# Fitting a minibinder to a GGDEF domain

A phenylalanine just ahead of a pair of glycines marks this site on the GGDEF domain-containing protein of *Liquorilactobacillus nagelii*. The 79-residue binder threads a strand between target strands and lays helices alongside. Every structure and effect on binding here is computed, not measured.

Target sequence: MMIDLDNFKRVNDQFGHLEGNHLLQAFAKKLRLYFEVRYHEKVRVFRFGGEEFCIVLKGVTIDDAYATIWEFEELLKKEDYLTTGGQSVVISFSGGIARADPENNIHEAIRNADAAVYLAKSNGRAQIICPDCSID

Starting binder: NDDNLVFIAVWFPGSPRDPEYREGIRGLLAYLVLAWWRGDESGNKLFEEFEELVDEDLDDEEFYEKVERLIEAFRERRQ

This is the structural model for those sequences.
């Protein structure tokens, strides 16, 4: 059975809120570890909603950041989450990436990353939108 | 050799909070990230508490209660 994390309400409905919380915690730990091993002190990961995370990278190109989060999503597909009942869950997510000049437009960059996530959701989910990347 | 920040937002659908909560969290995030950029995060209690939330074992009510308290503390600090 495949369940898209972009629709977290369905995970809670199908497996209960306790299982949903465990899934989010497992996701958060994997996300943080994946980025910290690669970027060390250049990265901070924040969680500011039950289902909302922000990764902030210092001194990393936007194309490199895009490649890393894309690789992370591919890794999630290979490491299925197993529920308490032994069912396999395929994890995917929507992402948005924005570049900031921290002295001039940090608030705008946060809003732009947020808007990119909404665009990813409306375009069919399970994708990462990066307006400032080299990708068409 | 890049002096810029890159934000990667990873959101699951349907943030359950109103626009005021979202604006509050964006303001707090901007403040904390700027502190980190400037090297002022050491000893900053808001930064330490917010960073701990990433993988804490909390249910939704506990999580949002903590975040709302952090936003309120941030607003009082700004005057």

Each variant is built on and compared with the incumbent, the best design so far. Replacements are in the binder, and the partners they contact belong to the target.

## Variant 1

Suppose we introduce Phe12→Tyr + Trp36→Thr + Phe50→Tyr + Asp59→Glu. What happens to binding? Predicted binding falls sharply. Tyr12 leaves the hydrophobic patch of target Leu24, Phe27 and Phe93, while small Thr36 gives up tryptophan's broad packing from Lys42 to Arg44. Either loss could outweigh Tyr50's new hydrogen bond to the Arg47 backbone.

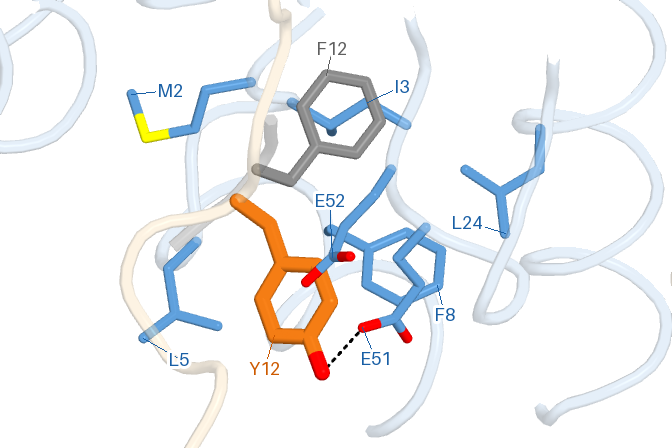
Phe12→Tyr near Leu24, Glu51 and Glu52, with the old side chain gray, the new orange and target residues blue. These views use one predicted model apiece and draw its polar contacts as dashes; a bond that most other predictions lack is treated as absent in the text.

## Variant 2

Consider Arg22→Lys + Asp55→Ala. Does it raise, lower or preserve binding? It roughly preserves it in the model. Position 22 loses its salt bridges to target Glu52 and Asp114, and position 55 its bridge to Arg32. These charge pairs appear dispensable here.

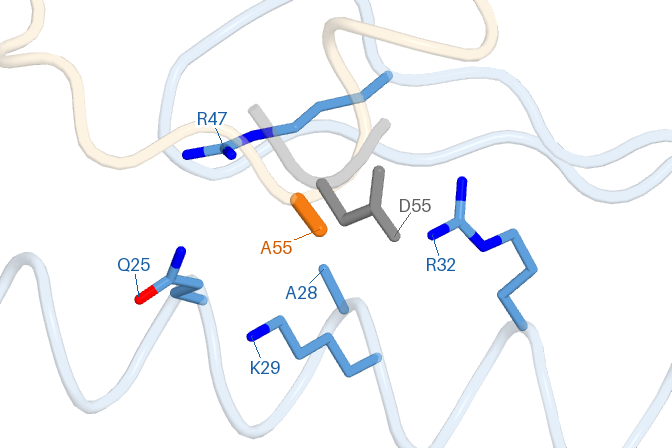
Asp55→Ala near target Gln25, Lys29 and Arg32.

## Variant 3

With Val54→Gln + Glu56→Asp + Asp60→Gly, does the binder become less sticky? No, it is predicted to be about as sticky. Gln54 hydrogen-bonds to the backbone of target Val45 and Arg47, and Gly60 to Asn21. Burying polar groups costs water contacts, which may cancel the gain.

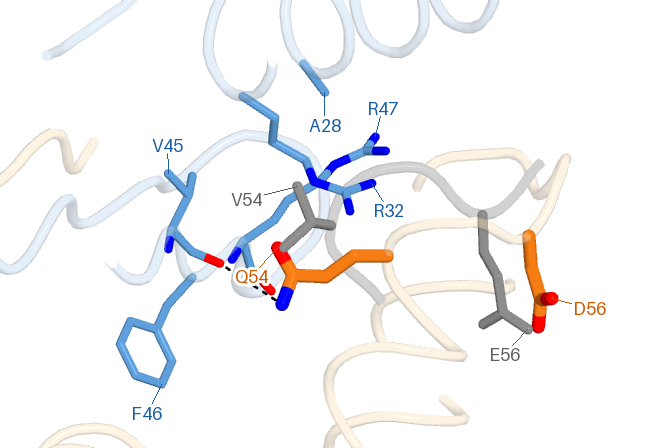
Val54→Gln + Glu56→Asp near target Val45, Phe46 and Arg47.

## Variant 4

What happens with Asn4→Thr + Ala9→Phe + Phe12→Val + Pro13→Gly? Computed binding rises greatly, making this the incumbent. Where alanine packed only against target Ala113, Phe9 also reaches Phe48, Cys54, Asp114 and Val117, plausibly filling spare room. Val12 still meets Leu24 and Phe27, Gly13 makes little contact, and Thr4 keeps asparagine's partners. No replacement can be credited alone.

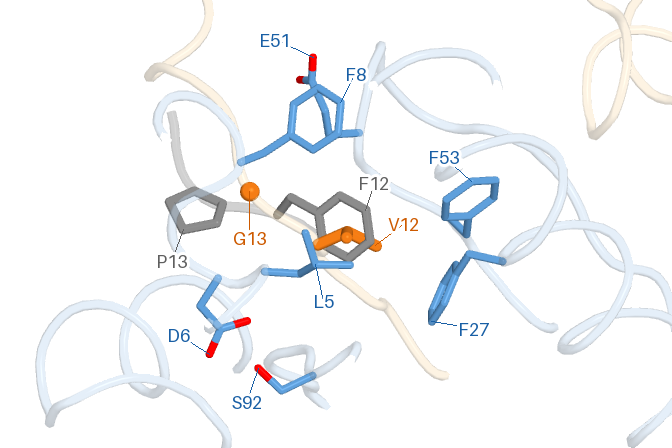
Phe12→Val + Pro13→Gly near target Phe8, Phe27 and Phe53.

## Variant 5

Does Gly13→Leu + Glu41→Arg + Glu51→Asp raise, lower or preserve binding? It lowers it steeply in the model. Binder positions 41 and 51 both lose their salt bridges to target Arg44, and Asp51 pairs with Arg32 but approaches like-charged Glu36. Leu13 adds packing on Phe8, though it may strain a loop that suited glycine.

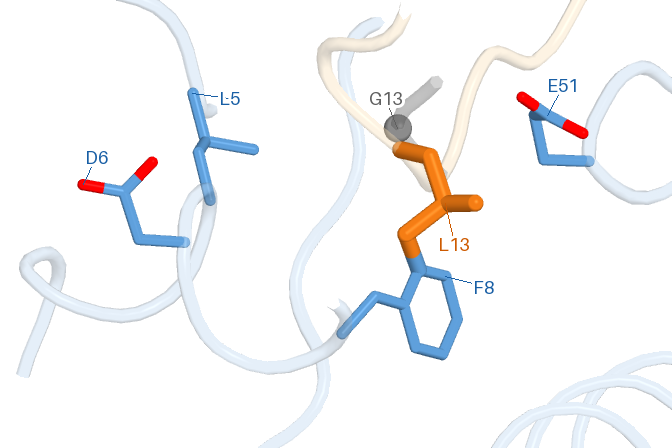
Gly13→Leu near target Phe8 and Glu51.

## Variant 6

Is the binder less sticky with Trp11→Arg + Tyr21→Met + Asp60→Pro? No, it is predicted to be stickier, and becomes the incumbent. Pro60 removes a negative charge beside target Glu51 and packs there instead. Arg11 lies against acidic Glu52, although Lys121 is close. Better charge matching may compensate for Met21 losing tyrosine's hydrogen bond to Phe48.

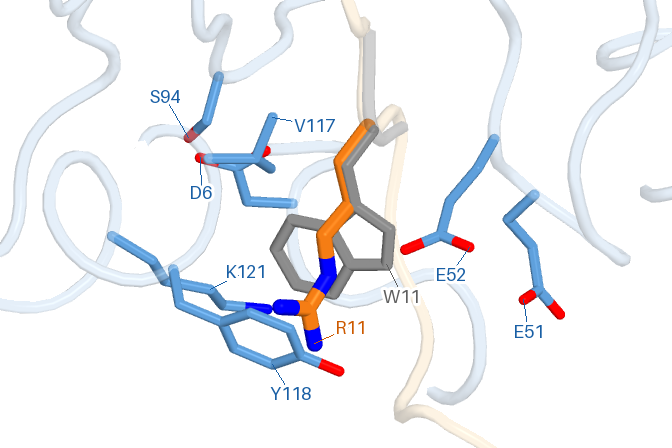
Trp11→Arg near target Glu52, Val117 and Lys121.

## Variant 7

Suppose we introduce Trp37→Ile + Asp57→Gly + Phe63→His. What follows? Predicted binding decreases. Ile37 keeps target Pro102 but loses Lys58, and His63 trades packing on Gly49 for contact and a backbone hydrogen bond with Gly50. Smaller side chains may cover these surfaces less well; position 57 makes little contact either way.

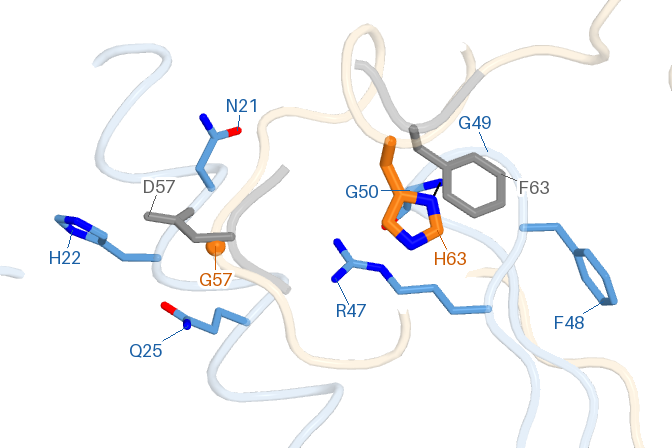
Phe63→His + Asp57→Gly near target Gln25, Arg47 and Gly50.

## Variant 8

Consider Arg11→His + Leu29→Tyr. Where does binding go? Far down, by the computation. His11 gains hydrogen bonds to target Glu52 and Lys121, and Tyr29 keeps leucine's partners Phe46, Phe48, Cys54 and Ile110. The contacts do not explain the drop, though tyrosine may fit that nonpolar space poorly.

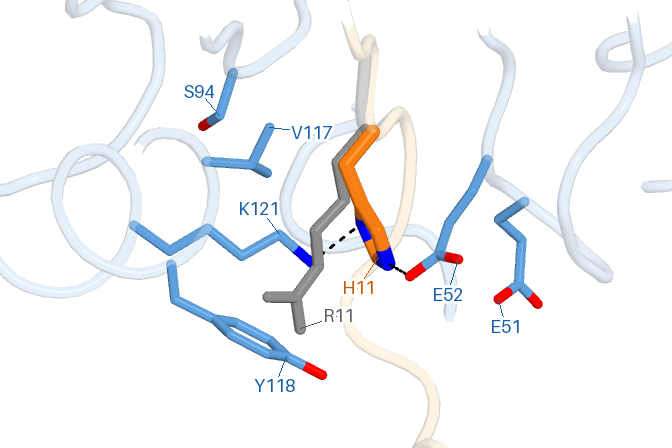
Arg11→His near target Glu52 and Lys121.

## Variant 9

Does Phe7→Tyr + Glu23→Arg + Ile25→Val + Asp55→Phe make the binder less sticky? Yes, much less in the model. Tyr7 puts a hydroxyl among nonpolar target Val56, Ala100, Ile106 and Ile110, a likely penalty. Arg23 and Phe55 also forfeit salt bridges to Arg111 and Arg32, though the latter seemed expendable in variant 2. Val25 still touches Phe48.

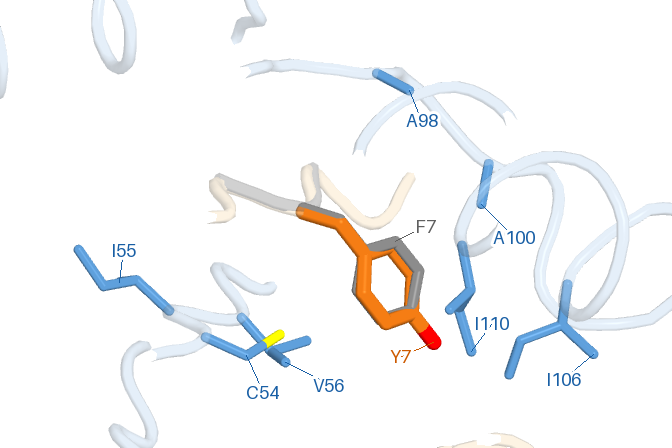
Phe7→Tyr among target Val56, Ala100, Ile106 and Ile110.

## Variant 10

What happens with Asp2→Glu + Arg11→His + Leu29→Val? Predicted binding decreases. Shorter Val29 keeps target Phe48 but loses Phe46, Cys54 and Ile110, while Glu2 remains peripheral. His11 again bonds to Lys121; as it also appears in variant 8, position 29 cannot take sole blame in either.

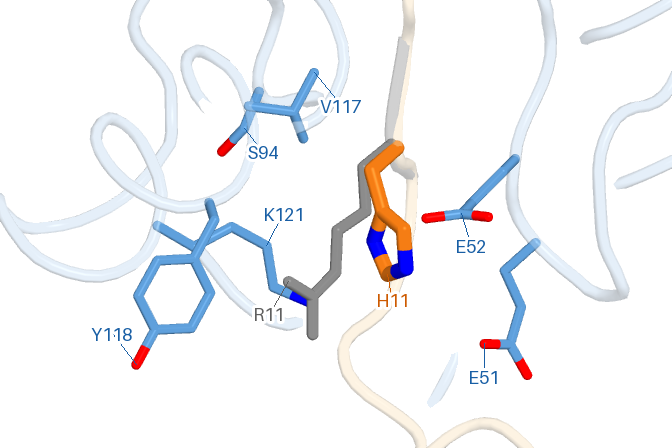
Arg11→His near target Glu52, Val117 and Lys121.

## Variant 11

Does Leu58→His + Asp59→Ser raise, lower or preserve binding? It lowers it in the model. His58 loses the backbone hydrogen bond to target Arg47, whereas position 59 only grazes the target before and after. The binder's loop may have shifted.

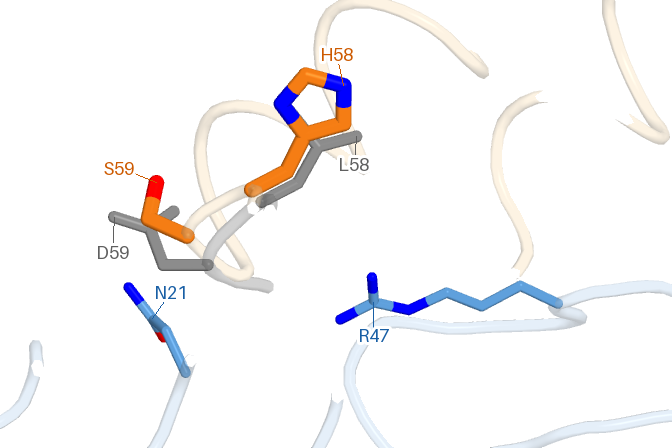
Leu58→His + Asp59→Ser near target Asn21 and Arg47.

## Variant 12

With Leu5→Tyr + Leu58→Tyr, is the binder less sticky? Yes, it is predicted to be. Yet Tyr5 adds target Val56, and Tyr58 keeps the Arg47 bond while reaching Asn21, Leu24, Gln25 and Ala28. Elsewhere, binder Val12 and Arg38 lose hold of Asp6 and Glu103, respectively. More local contact need not mean a better fit.

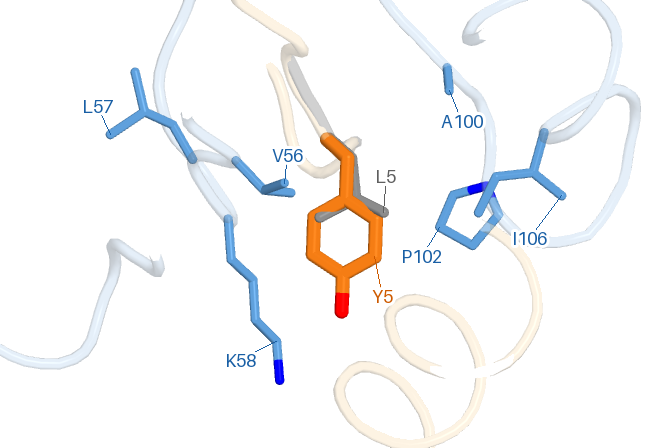
Leu5→Tyr near target Val56, Lys58 and Pro102.

## Variant 13

Suppose we introduce Ile8→Thr + Leu53→Ile. What happens? Computed binding drops sharply. Thr8 retains the backbone pairing with target Ile55 but loses Phe35, Ala65 and Ile69. Since position 53 is marginal, a small polar residue in this hydrophobic pocket is the likelier cause.

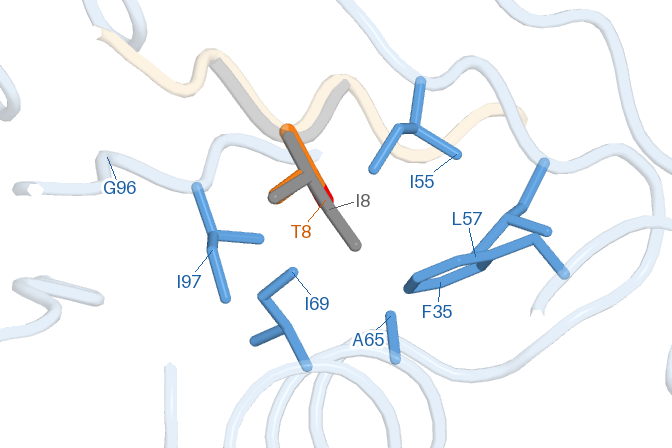
Ile8→Thr among target Phe35, Ile55, Ala65 and Ile69.

## Variant 14

Consider Phe9→Arg + Arg26→Ile. Is binding raised, lowered or preserved? It is greatly lowered in the model. Arg9 gains salt bridges to target Glu52 and Asp114 but loses Ile110, and places a charge beside Phe48, Cys54 and Ala113, which is probably costly. Ile26 gives up its own bridge to Asp114.

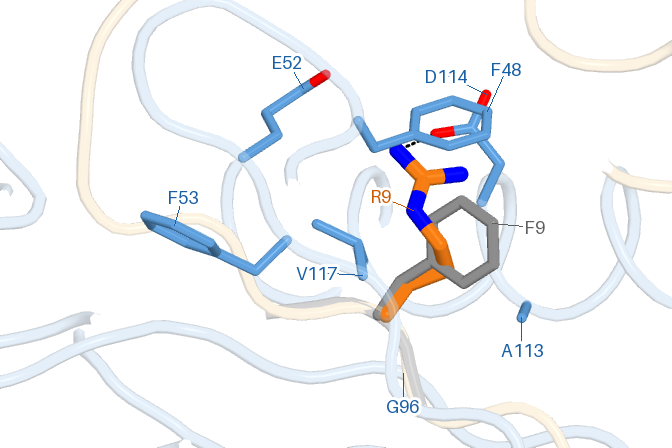
Phe9→Arg near target Phe48, Glu52 and Asp114.

## Variant 15

Does Val33→Met + Phe47→Leu make the binder less sticky? No, it is predicted to be stickier, and becomes the incumbent. Flexible Met33 exchanges target Ile106 for Phe46 while keeping Val56, and Leu47 retains Arg44 and Phe46. Snugger packing around Phe46 may help, as may new polar links from binder Ser15 to Glu51 and Arg17 to Glu52.

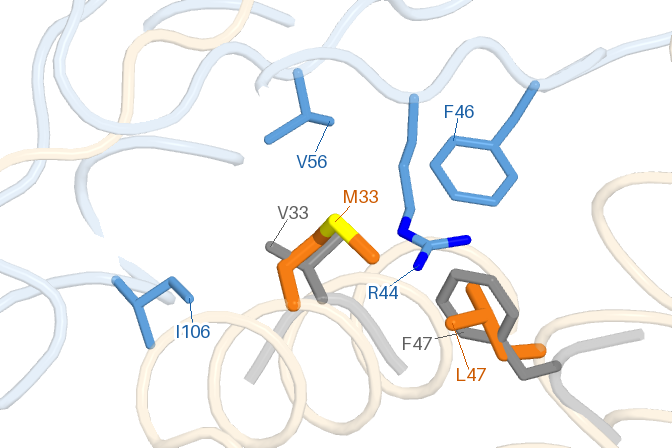
Val33→Met + Phe47→Leu near target Arg44, Phe46 and Val56.

## Variant 16

What happens with Arg11→Gln + Trp36→Tyr + Tyr64→Lys? Predicted binding decreases. Gln11 swaps the salt bridge to target Glu52 for a hydrogen bond to Lys121. Tyr36 bonds to the Glu41 backbone but loses Lys42, Val43 and Val56, and Lys64 abandons Gly49 and Gly50. Any of these losses could contribute.

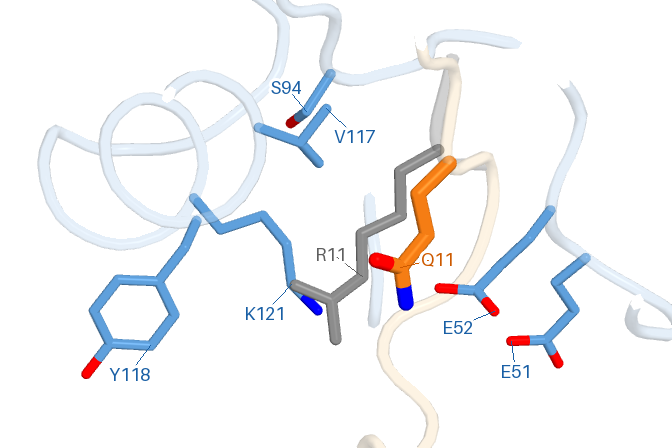
Arg11→Gln near target Glu52 and Lys121.

## Variant 17

Does Arg38→Thr + Asp55→Glu + Asp59→Ser raise, lower or preserve binding? It roughly preserves it in the model. Glu55 maintains the salt bridge to target Arg32, while Thr38 loses an apparently expendable one to Glu103. Ser59 seems tolerated, which casts suspicion on His58 in variant 11.

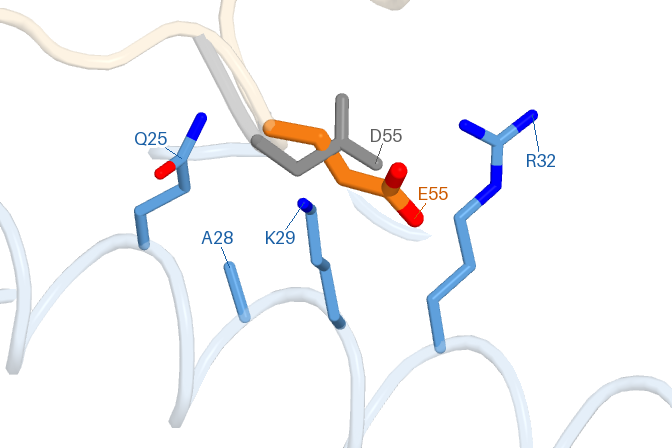
Asp55→Glu near target Gln25, Lys29 and Arg32.

## Variant 18

With Arg26→Ile + Asp55→Glu, is the binder less sticky? No, predicted binding is about level. Ile26 loses target Asp114 but still packs against Phe48, Ile110 and Arg111, and Glu55 again pairs with Arg32. This points to Phe9→Arg as the main problem in variant 14, although the incumbent has since changed.

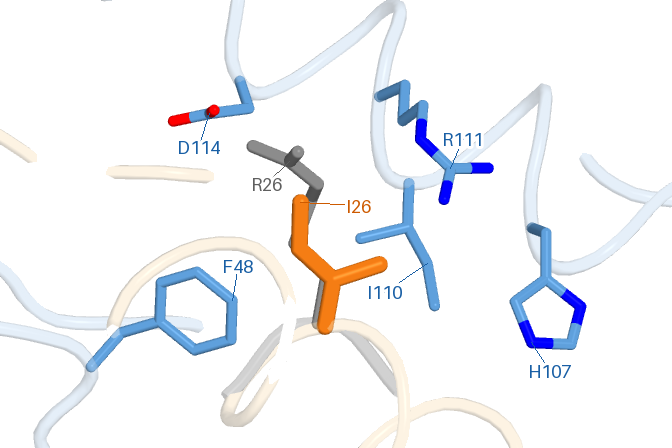
Arg26→Ile near target Phe48, Ile110 and Asp114.

## Variant 19

Suppose we introduce Glu56→Pro + Leu58→Gln + Phe63→Tyr + Tyr64→Leu. What follows? Computed binding falls steeply. Gln58 loses the backbone bond to target Arg47, and Leu64 loses Gly50. Tyr63 gains hydrogen bonds along Arg47 to Gly49, and Pro56 gains Gln25 and Lys29, but these may come at the price of a distorted binder loop.

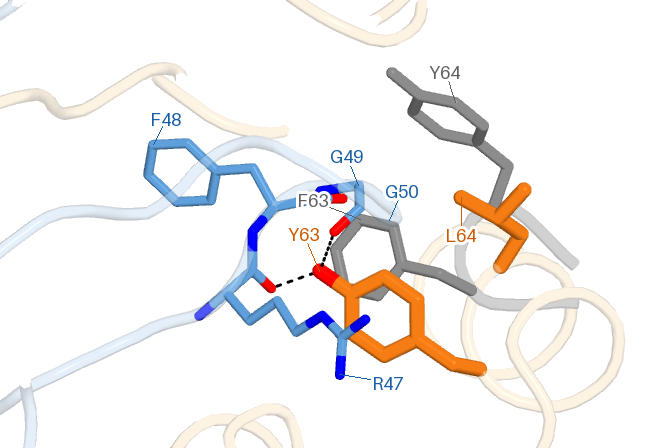
Phe63→Tyr + Tyr64→Leu near target Arg47, Phe48, Gly49 and Gly50.

## What the target wants

The best design is variant 15, which also carries the replacements from variants 4 and 6 and is predicted to bind far better than the start.

Final binder: NDDTLVFIFVRVGGSPRDPEMREGIRGLLAYLMLAWWRGDESGNKLLEEFEELVDEDLDPEEFYEKVERLIEAFRERRQ

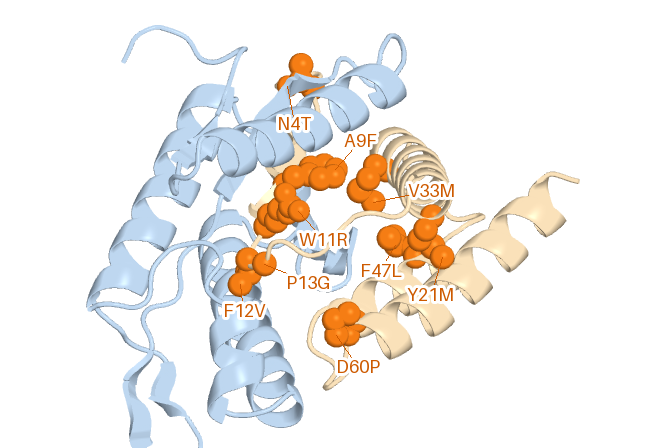
The final complex, with the target pale blue, the binder pale orange and changed side chains as orange spheres.

The predictions favor a backbone-paired strand with hydrophobic side chains: binder Phe7 against target Val56 and Ile110, Ile8 against Phe35 and Ile69, Phe9 against Phe48 and Ala113, and Val12 against Leu24 and Phe27. Binder Arg11 suits acidic target Glu52.

Beyond the strand, they favor medium-sized nonpolar residues at binder positions 29, 33 and 47 around target Phe46, tryptophans at 36 and 37 near target Lys58, and aromatic rings at 63 and 64 over the glycine pair. Binder Leu58 is best kept, and position 60 uncharged beside target Glu51.

They disfavor polar or charged groups at binder positions 7 to 9, and trading hydrophobic packing for extra hydrogen bonds. Salt bridges from binder positions 22, 26, 38 and 55 look negotiable. Because replacements always come in groups, each of these preferences remains an inference.